# Reshaping a nanobody against a DUF4178 protein

Our target is a DUF4178 domain-containing protein from Cyanophyceae: MHLFIFIQINAFTSFLQSDKNMVLEQKRGIESIDLNQTFVFVKAPIETVASAFVRVRQAERWEQDVYDREIVTTGQGFIVFQFQEQTWTSIYNFGFVPGCTPLDKKDTQTLSSLLQTRTVYYRVSDTGGYIGYELYENGNFIETLDFEEDISFYFQSQNRQLQREDMGSVYGFIYDFMVEQDIYIPAIRRVENQQGYVRLLGPELENLERSDFERIDYLTLG

Our starting nanobody, numbered sequentially rather than by an antibody scheme, is: EVQLVESGGGLVQAGDSLRLSCTASGRSLRTYVVAWFRQAPGKEREFVSVIFQLAGSIDYADSVRGRFSISADSAKNTVYLQMNSLKPEDTAVYYCAVGTTVRKAGYTRPEKYNHWGQGTQVTVSS

Predicted complex (target, then binder):
Amino acid sequence: MHLFIFIQINAFTSFLQSDKNMVLEQKRGIESIDLNQTFVFVKAPIETVASAFVRVRQAERWEQDVYDREIVTTGQGFIVFQFQEQTWTSIYNFGFVPGCTPLDKKDTQTLSSLLQTRTVYYRVSDTGGYIGYELYENGNFIETLDFEEDISFYFQSQNRQLQREDMGSVYGFIYDFMVEQDIYIPAIRRVENQQGYVRLLGPELENLERSDFERIDYLTLG
Amino acid sequence: EVQLVESGGGLVQAGDSLRLSCTASGRSLRTYVVAWFRQAPGKEREFVSVIFQLAGSIDYADSVRGRFSISADSAKNTVYLQMNSLKPEDTAVYYCAVGTTVRKAGYTRPEKYNHWGQGTQVTVSS
């Protein structure tokens, strides 16, 4: 009789472990490259990151822990969010209007120094033919890849040496980098007929639910 | 390095359907721009369709829009081209190609693609 009990317990445990292994085995770096997007990732809890970024950008308005799937940019604004069970906090800039001040490497390095943690700047533009990232730790530069098609390739790292011919797809290399950092980049979809509104999408480009996030904050500059 | 194998070509009648497959080994197609091109005898290679899974981007040449459909199966590392309502002018060798172009305008340019399959013949009789 003990064998049947152990078998059922093991089967139940195996089922639960199988779900976790599926998630881990399906580690995702980038759901979709929005071909004109900028992110800053900070390896710290969202409360800490948002508070620090308010100071860095001297945000005029800080809306904490919002319940809204349609993220709104009013003027010069940022969305700060953290997924459930993720250690990184993401900052996204919705400046689709020309002339908006985007997230930059200076923000990224400053946050790394202030919070004494690891940060990543990420940008892609299919209009300019650009994709790249820059990694900092404790305010120190660690690694950058800066690719502008038909113009330049630049890679510099404290930890490794790579040439363009050592990588295949630059997208693939950056995808692998994000997977290795355990950074998850959701897909972005503009909301039709609502300029400045976007929706964050997860696996299979399905809508993310508010319950997928630990927290979402909005920051607006003055 | 990525290696590409096309399959699914053949001889069909006008109005018929075919599905072409492009299976890769060595590297995941998810991180590449993947396109179908075709080449009729005596003509230059012509863009047919493109998919970039990471960008969620799909596009078609005007001559096939509404009749052809491109899709991917990441688990099988395969990209498909479903060709419906085939016409005699669709007769060509169809090539699958992968590229690393970052510019969206480069999606239709054969010179932006680094690796090509051997091609599969599609013949549509009138």

The structures and binding effects here are computed, not measured, and may be mistaken.

## 1. L54G + V102A

We begin with L54G + V102A, and predicted binding is far weaker. The binder's L54 lies against target Y171 and Y175, while its V102 nestles among target G129, Y130, F147, E149 and Y171. With both trimmed, no reliable pose emerges. Lost hydrophobic packing is a likely cause, though we cannot separate the swaps. The starting design remains the current lead.

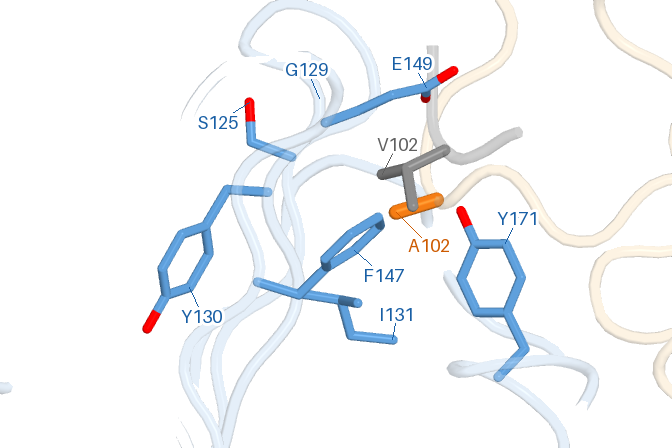
V102A, overlaid on the earlier pose near target Y130, F147 and Y171, with the old side chain gray, the new orange and target residues blue. Here and below, any dashes link polar atoms that lie close in one sampled model; the text goes by what most predictions agree on, which may be fewer bonds.

## 2. Y107R

Next comes Y107R in CDR3, which ranks higher. The tyrosine only grazes target L35, whereas arginine forms a salt bridge with target D34, plausibly a better use of this acidic neighborhood. The pose also shifts: binder S57 and R103 gain hydrogen bonds, while A55 and V102 give up some packing. We carry R107 forward.

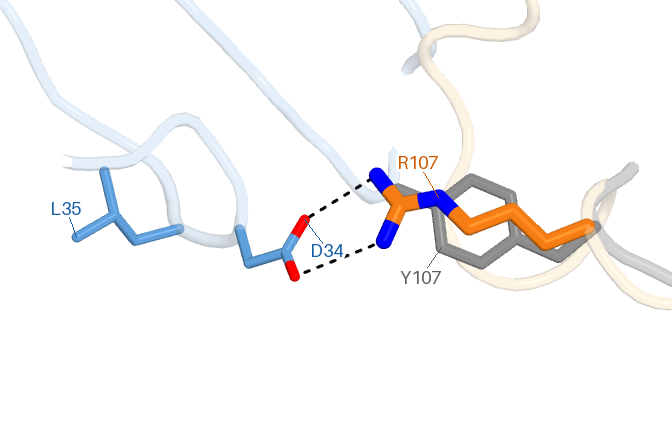
Y107R beside target D34 and L35.

## 3. K104V

For K104V, the predicted effect is negative. Valine keeps the backbone hydrogen bond to target D126 but rests against that residue instead of D34, and binder R103 loses its bond to target T127. Near two aspartates, a positive charge probably fits better.

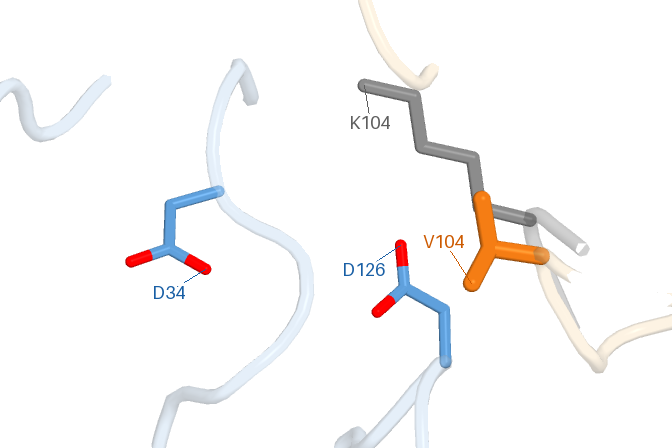
K104V with target D34 and D126.

## 4. R27Y + A55S

The pair R27Y + A55S ranks far lower. In the current lead, binder R27 only brushes target residues 166–168, and binder A55 skims target residues 31–34 and Y171. The variant cannot be placed with confidence, and such light contacts do not explain why.

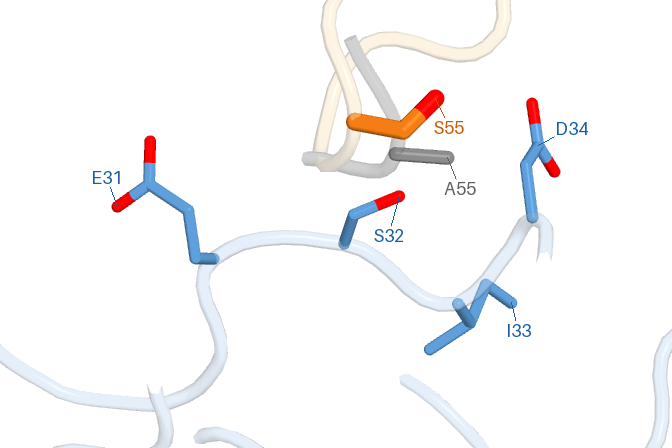
A55S, overlaid on the earlier pose beside target E31 through D34.

## 5. L54E

With L54E, the nanobody is predicted to bind worse. Glutamate still touches target Y175 but loses leucine's packing and backbone hydrogen bond with target Y171. The pose moves, and binder S57 and R107 let go of target D34. This aromatic patch seems a poor home for a charge.

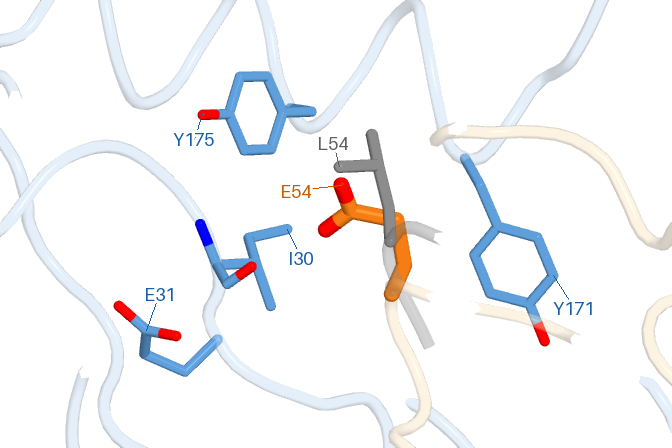
L54E near target I30, Y171 and Y175.

## 6. A55S + R107I

Predicted binding is much weaker with A55S + R107I. Isoleucine cannot reproduce arginine's salt bridge to target D34, and no dependable pose is found. The lightly contacting A55 also changes in round 4, so serine is a suspect, but neither round isolates it.

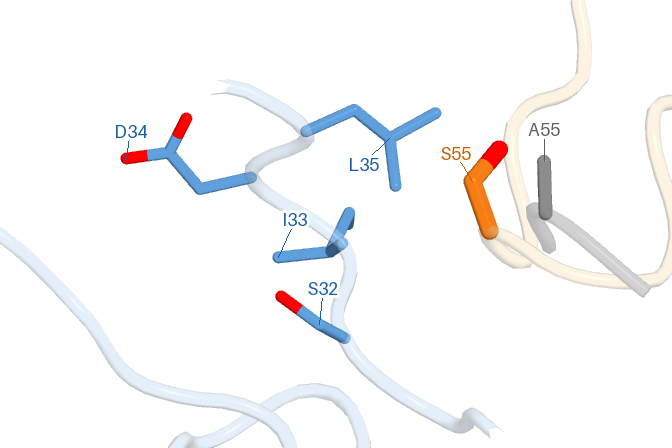
A55S alongside target S32 through L35.

## 7. R103N

R103N ranks far below the current lead. Arginine hydrogen-bonds to the backbone of target T127 and G128 and lies along G129 and E149. Asparagine retains only the bond from its own backbone to target E149, presumably because it is too short to reach along this loop.

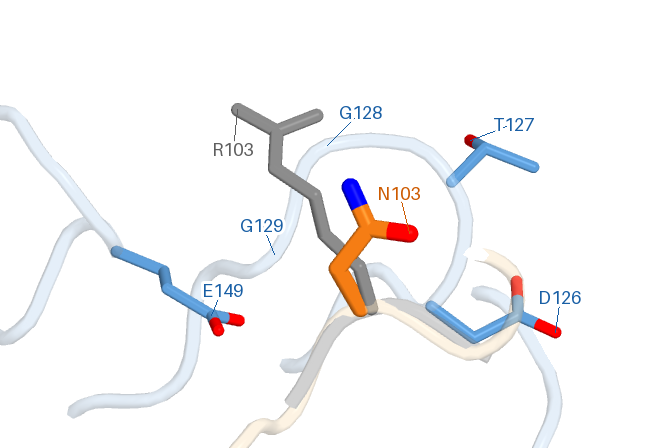
R103N with target T127, G128, G129 and E149.

## 8. T100G

The swap T100G has a negative predicted effect. Threonine sits against target S169, while glycine makes only glancing contact with target F147 and Y171. Removing the side chain likely costs packing and may also loosen CDR3.

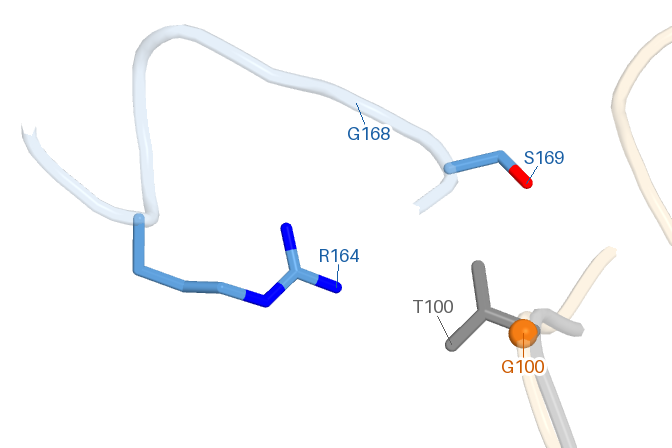
T100G near target R164, G168 and S169.

## 9. Y32V

Over in CDR1, Y32V is predicted to bind worse. The tyrosine rests on target S169, which valine hardly reaches, so size appears to matter here. Binder R103 gains a salt bridge to target D150, as in the previous round, without making up the difference.

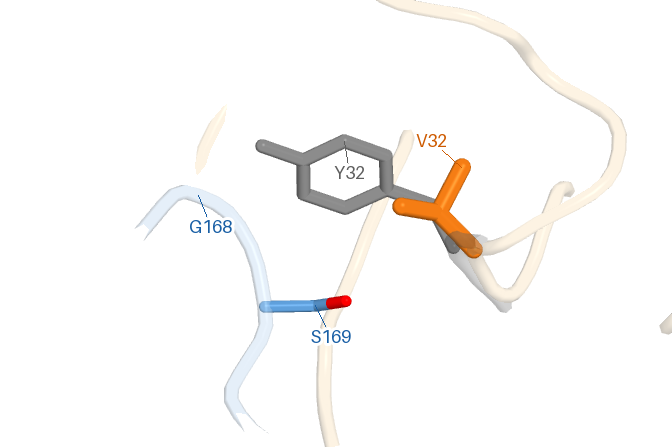
Y32V beside target G168 and S169.

## 10. R27Q

R27Q leaves predicted binding essentially unchanged. Arginine's faint contact with target residues 166–168 disappears, and binder K104 gains a salt bridge to target D34. Position 27 looks peripheral, and the current lead keeps its arginine.

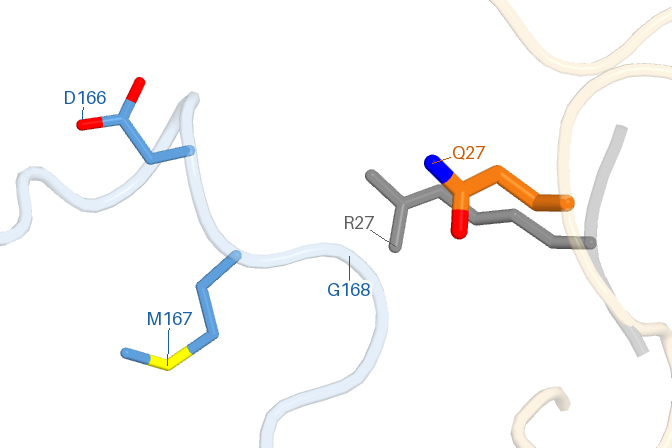
R27Q with target D166, M167 and G168.

## 11. R30Y

With R30Y, predicted binding is stronger. Arginine scarcely meets target Y175, but tyrosine packs against it, plausibly a favorable pairing of aromatic rings. Binder L54, A55 and V102 also gain contacts, although F52 leaves target I33, and binder S57 and R107 lose their links to target D34. Y30 joins R107 in the current lead.

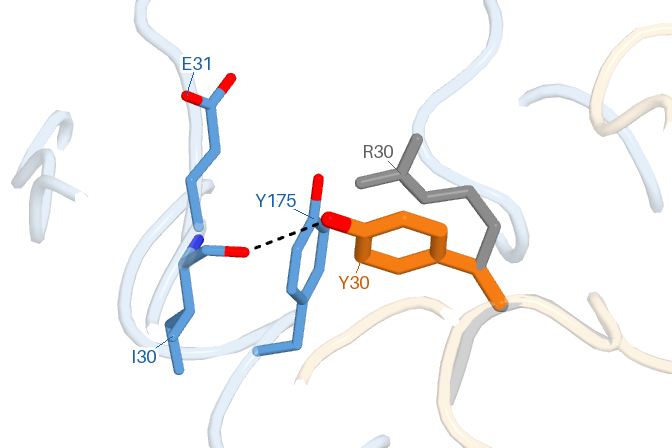
R30Y near target I30, E31 and Y175, with the old binder overlaid on the new pose.

## 12. T101S

T101S ranks lower. Serine preserves the hydrogen bond to target E149 and adds one from its backbone to target Y171. Elsewhere, however, binder Y30 leaves target Y175, and binder R107 loses a salt bridge it has been making with target D126. Threonine's methyl group may help hold the loop in shape.

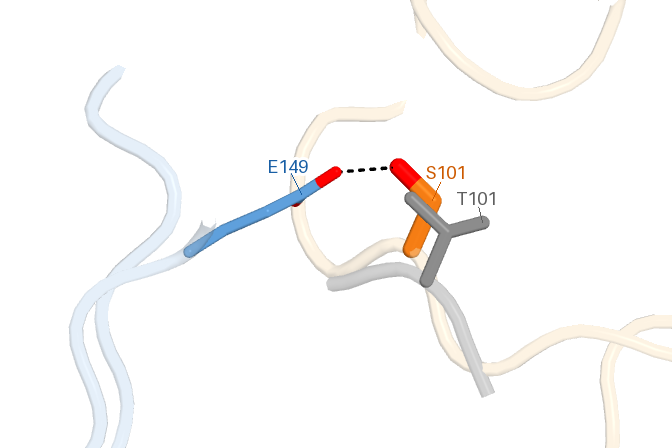
T101S beside target E149.

## 13. T101A

At the same position, T101A weakens predicted binding. Alanine has no hydroxyl for target E149, though its backbone bonds to target Y171. The same binder Y30 and R107 contacts vanish, and R103 rearranges. Together, these rounds suggest that threonine's branched shape matters beyond its hydrogen bond.

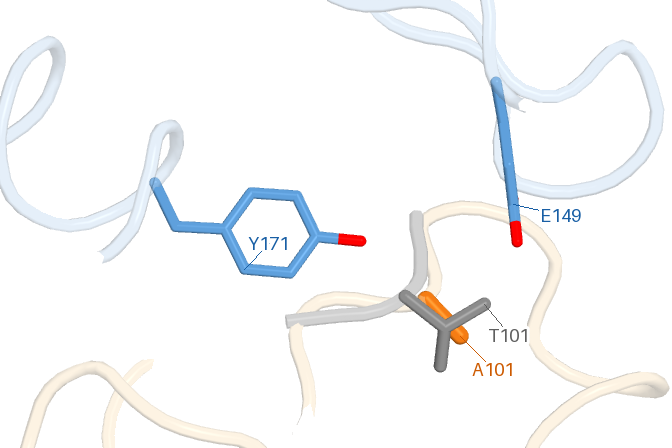
T101A with target E149 and Y171.

## 14. K104N

The predicted effect of K104N is strongly negative. Lysine lies against target D126 and pairs with it backbone to backbone, while the variant yields no trustworthy pose. Both valine and asparagine remove a potentially useful charge, but that alone cannot explain the larger drop here.

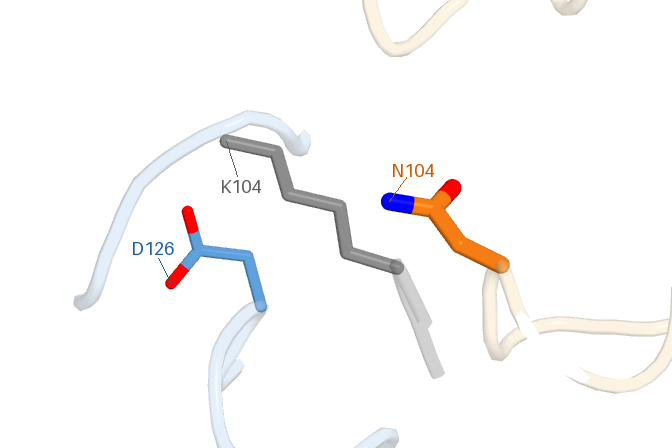
K104N next to target D126.

## 15. L54S

L54S is predicted to bind worse. Leucine spans target I30, Y171 and Y175. Serine keeps both tyrosines and hydrogen-bonds to Y171, but loses I30. Amid gains elsewhere, binder T31 and T100 lose hydrogen bonds. As with glutamate, a polar group seems an inadequate substitute for hydrophobic bulk.

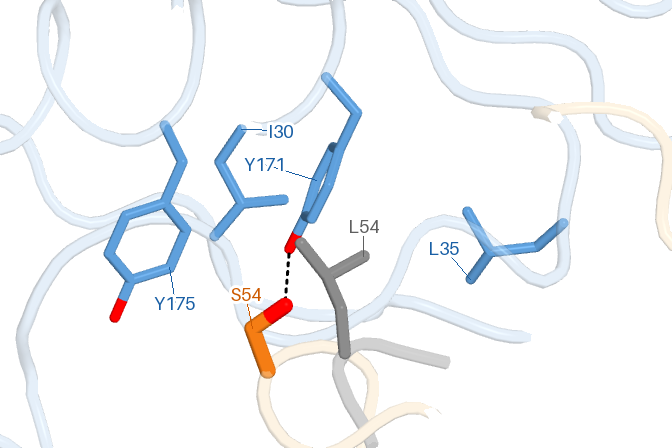
L54S among target I30, L35, Y171 and Y175.

## 16. Y32W + T100D

Together, Y32W + T100D rank higher. Tryptophan extends the tyrosine's contact with target S169 to G168. Aspartate turns threonine's hydrogen bond with target R164 into a salt bridge, bonds to the backbone of V170, and adds packing against V170 and Y171. Binder L54 also engages target I33, while binder V102 loses target Y171. The broader ring and the matched charge could each contribute, and we carry both forward.

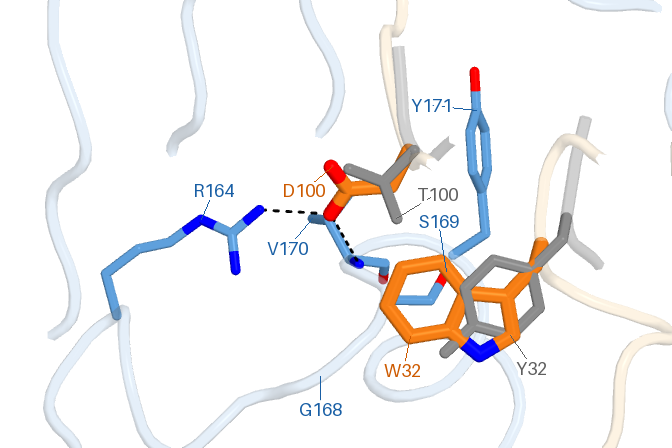
Y32W + T100D with target R164 and G168 through Y171.

## 17. D100E

D100E gives weaker predicted binding. Glutamate keeps the salt bridge to target R164 and the bond to V170, but loses the packing along S169, V170 and Y171. Binder L54 also releases target I33. The charge is unchanged, so the extra length probably spoils the fit. We keep D100.

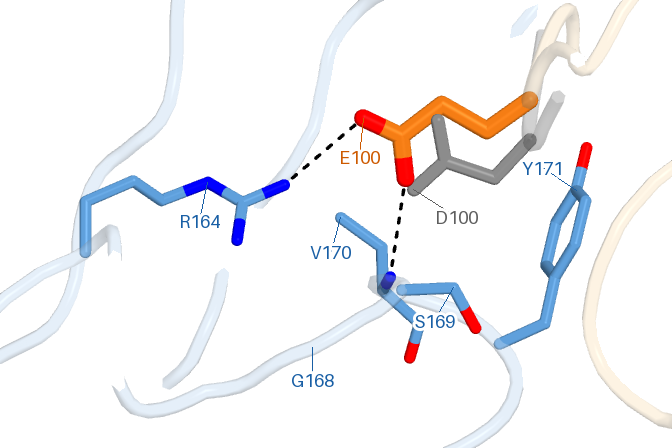
D100E beside target R164, S169, V170 and Y171.

## What the predictions favor

The best design carries R30Y + Y32W + T100D + Y107R and ranks far higher than the start, with a confidently modelled interface: EVQLVESGGGLVQAGDSLRLSCTASGRSLYTWVVAWFRQAPGKEREFVSVIFQLAGSIDYADSVRGRFSISADSAKNTVYLQMNSLKPEDTAVYYCAVGDTVRKAGRTRPEKYNHWGQGTQVTVSS

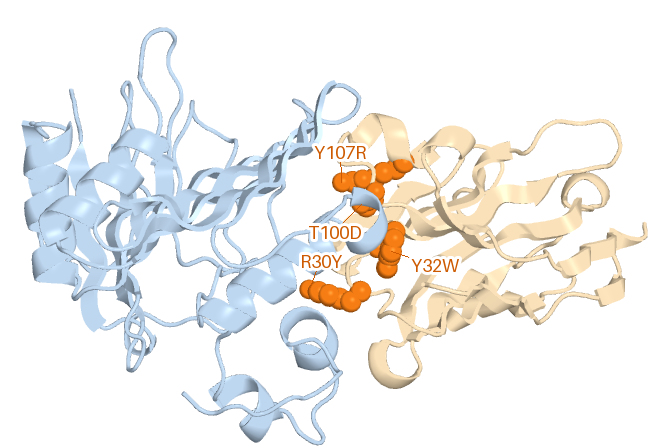
The final complex, with the target pale blue, the binder pale orange and the changed side chains as orange spheres.

So what does this target want? The predictions put CDR3 at the center. They favor a short acid at binder position 100 for target R164, threonine at 101 for target E149, and a long arginine at 103 for the target backbone at T127 and G128. Lysine is preferred at 104, beside target D126. Binder V102 packs against target Y130 and F147, and binder K112 bridges to target E149 and D150, though neither is tested alone. Arginine outranks tyrosine at 107, even though its salt bridge does not persist in the final model.

In CDR1 and CDR2, the predictions favor aromatic rings at binder positions 30 and 32, with Y30 ending up hydrogen-bonded to the backbone of target E31. At 54 they favor leucine, which finally sits against target I30, I33 and Y171.

They disfavor polar replacements at 54, a small side chain at 32, glycine or glutamate at 100, trimming 101, and short, neutral residues at 103 or 104. Matching charge appears useful here, but so do reach and shape.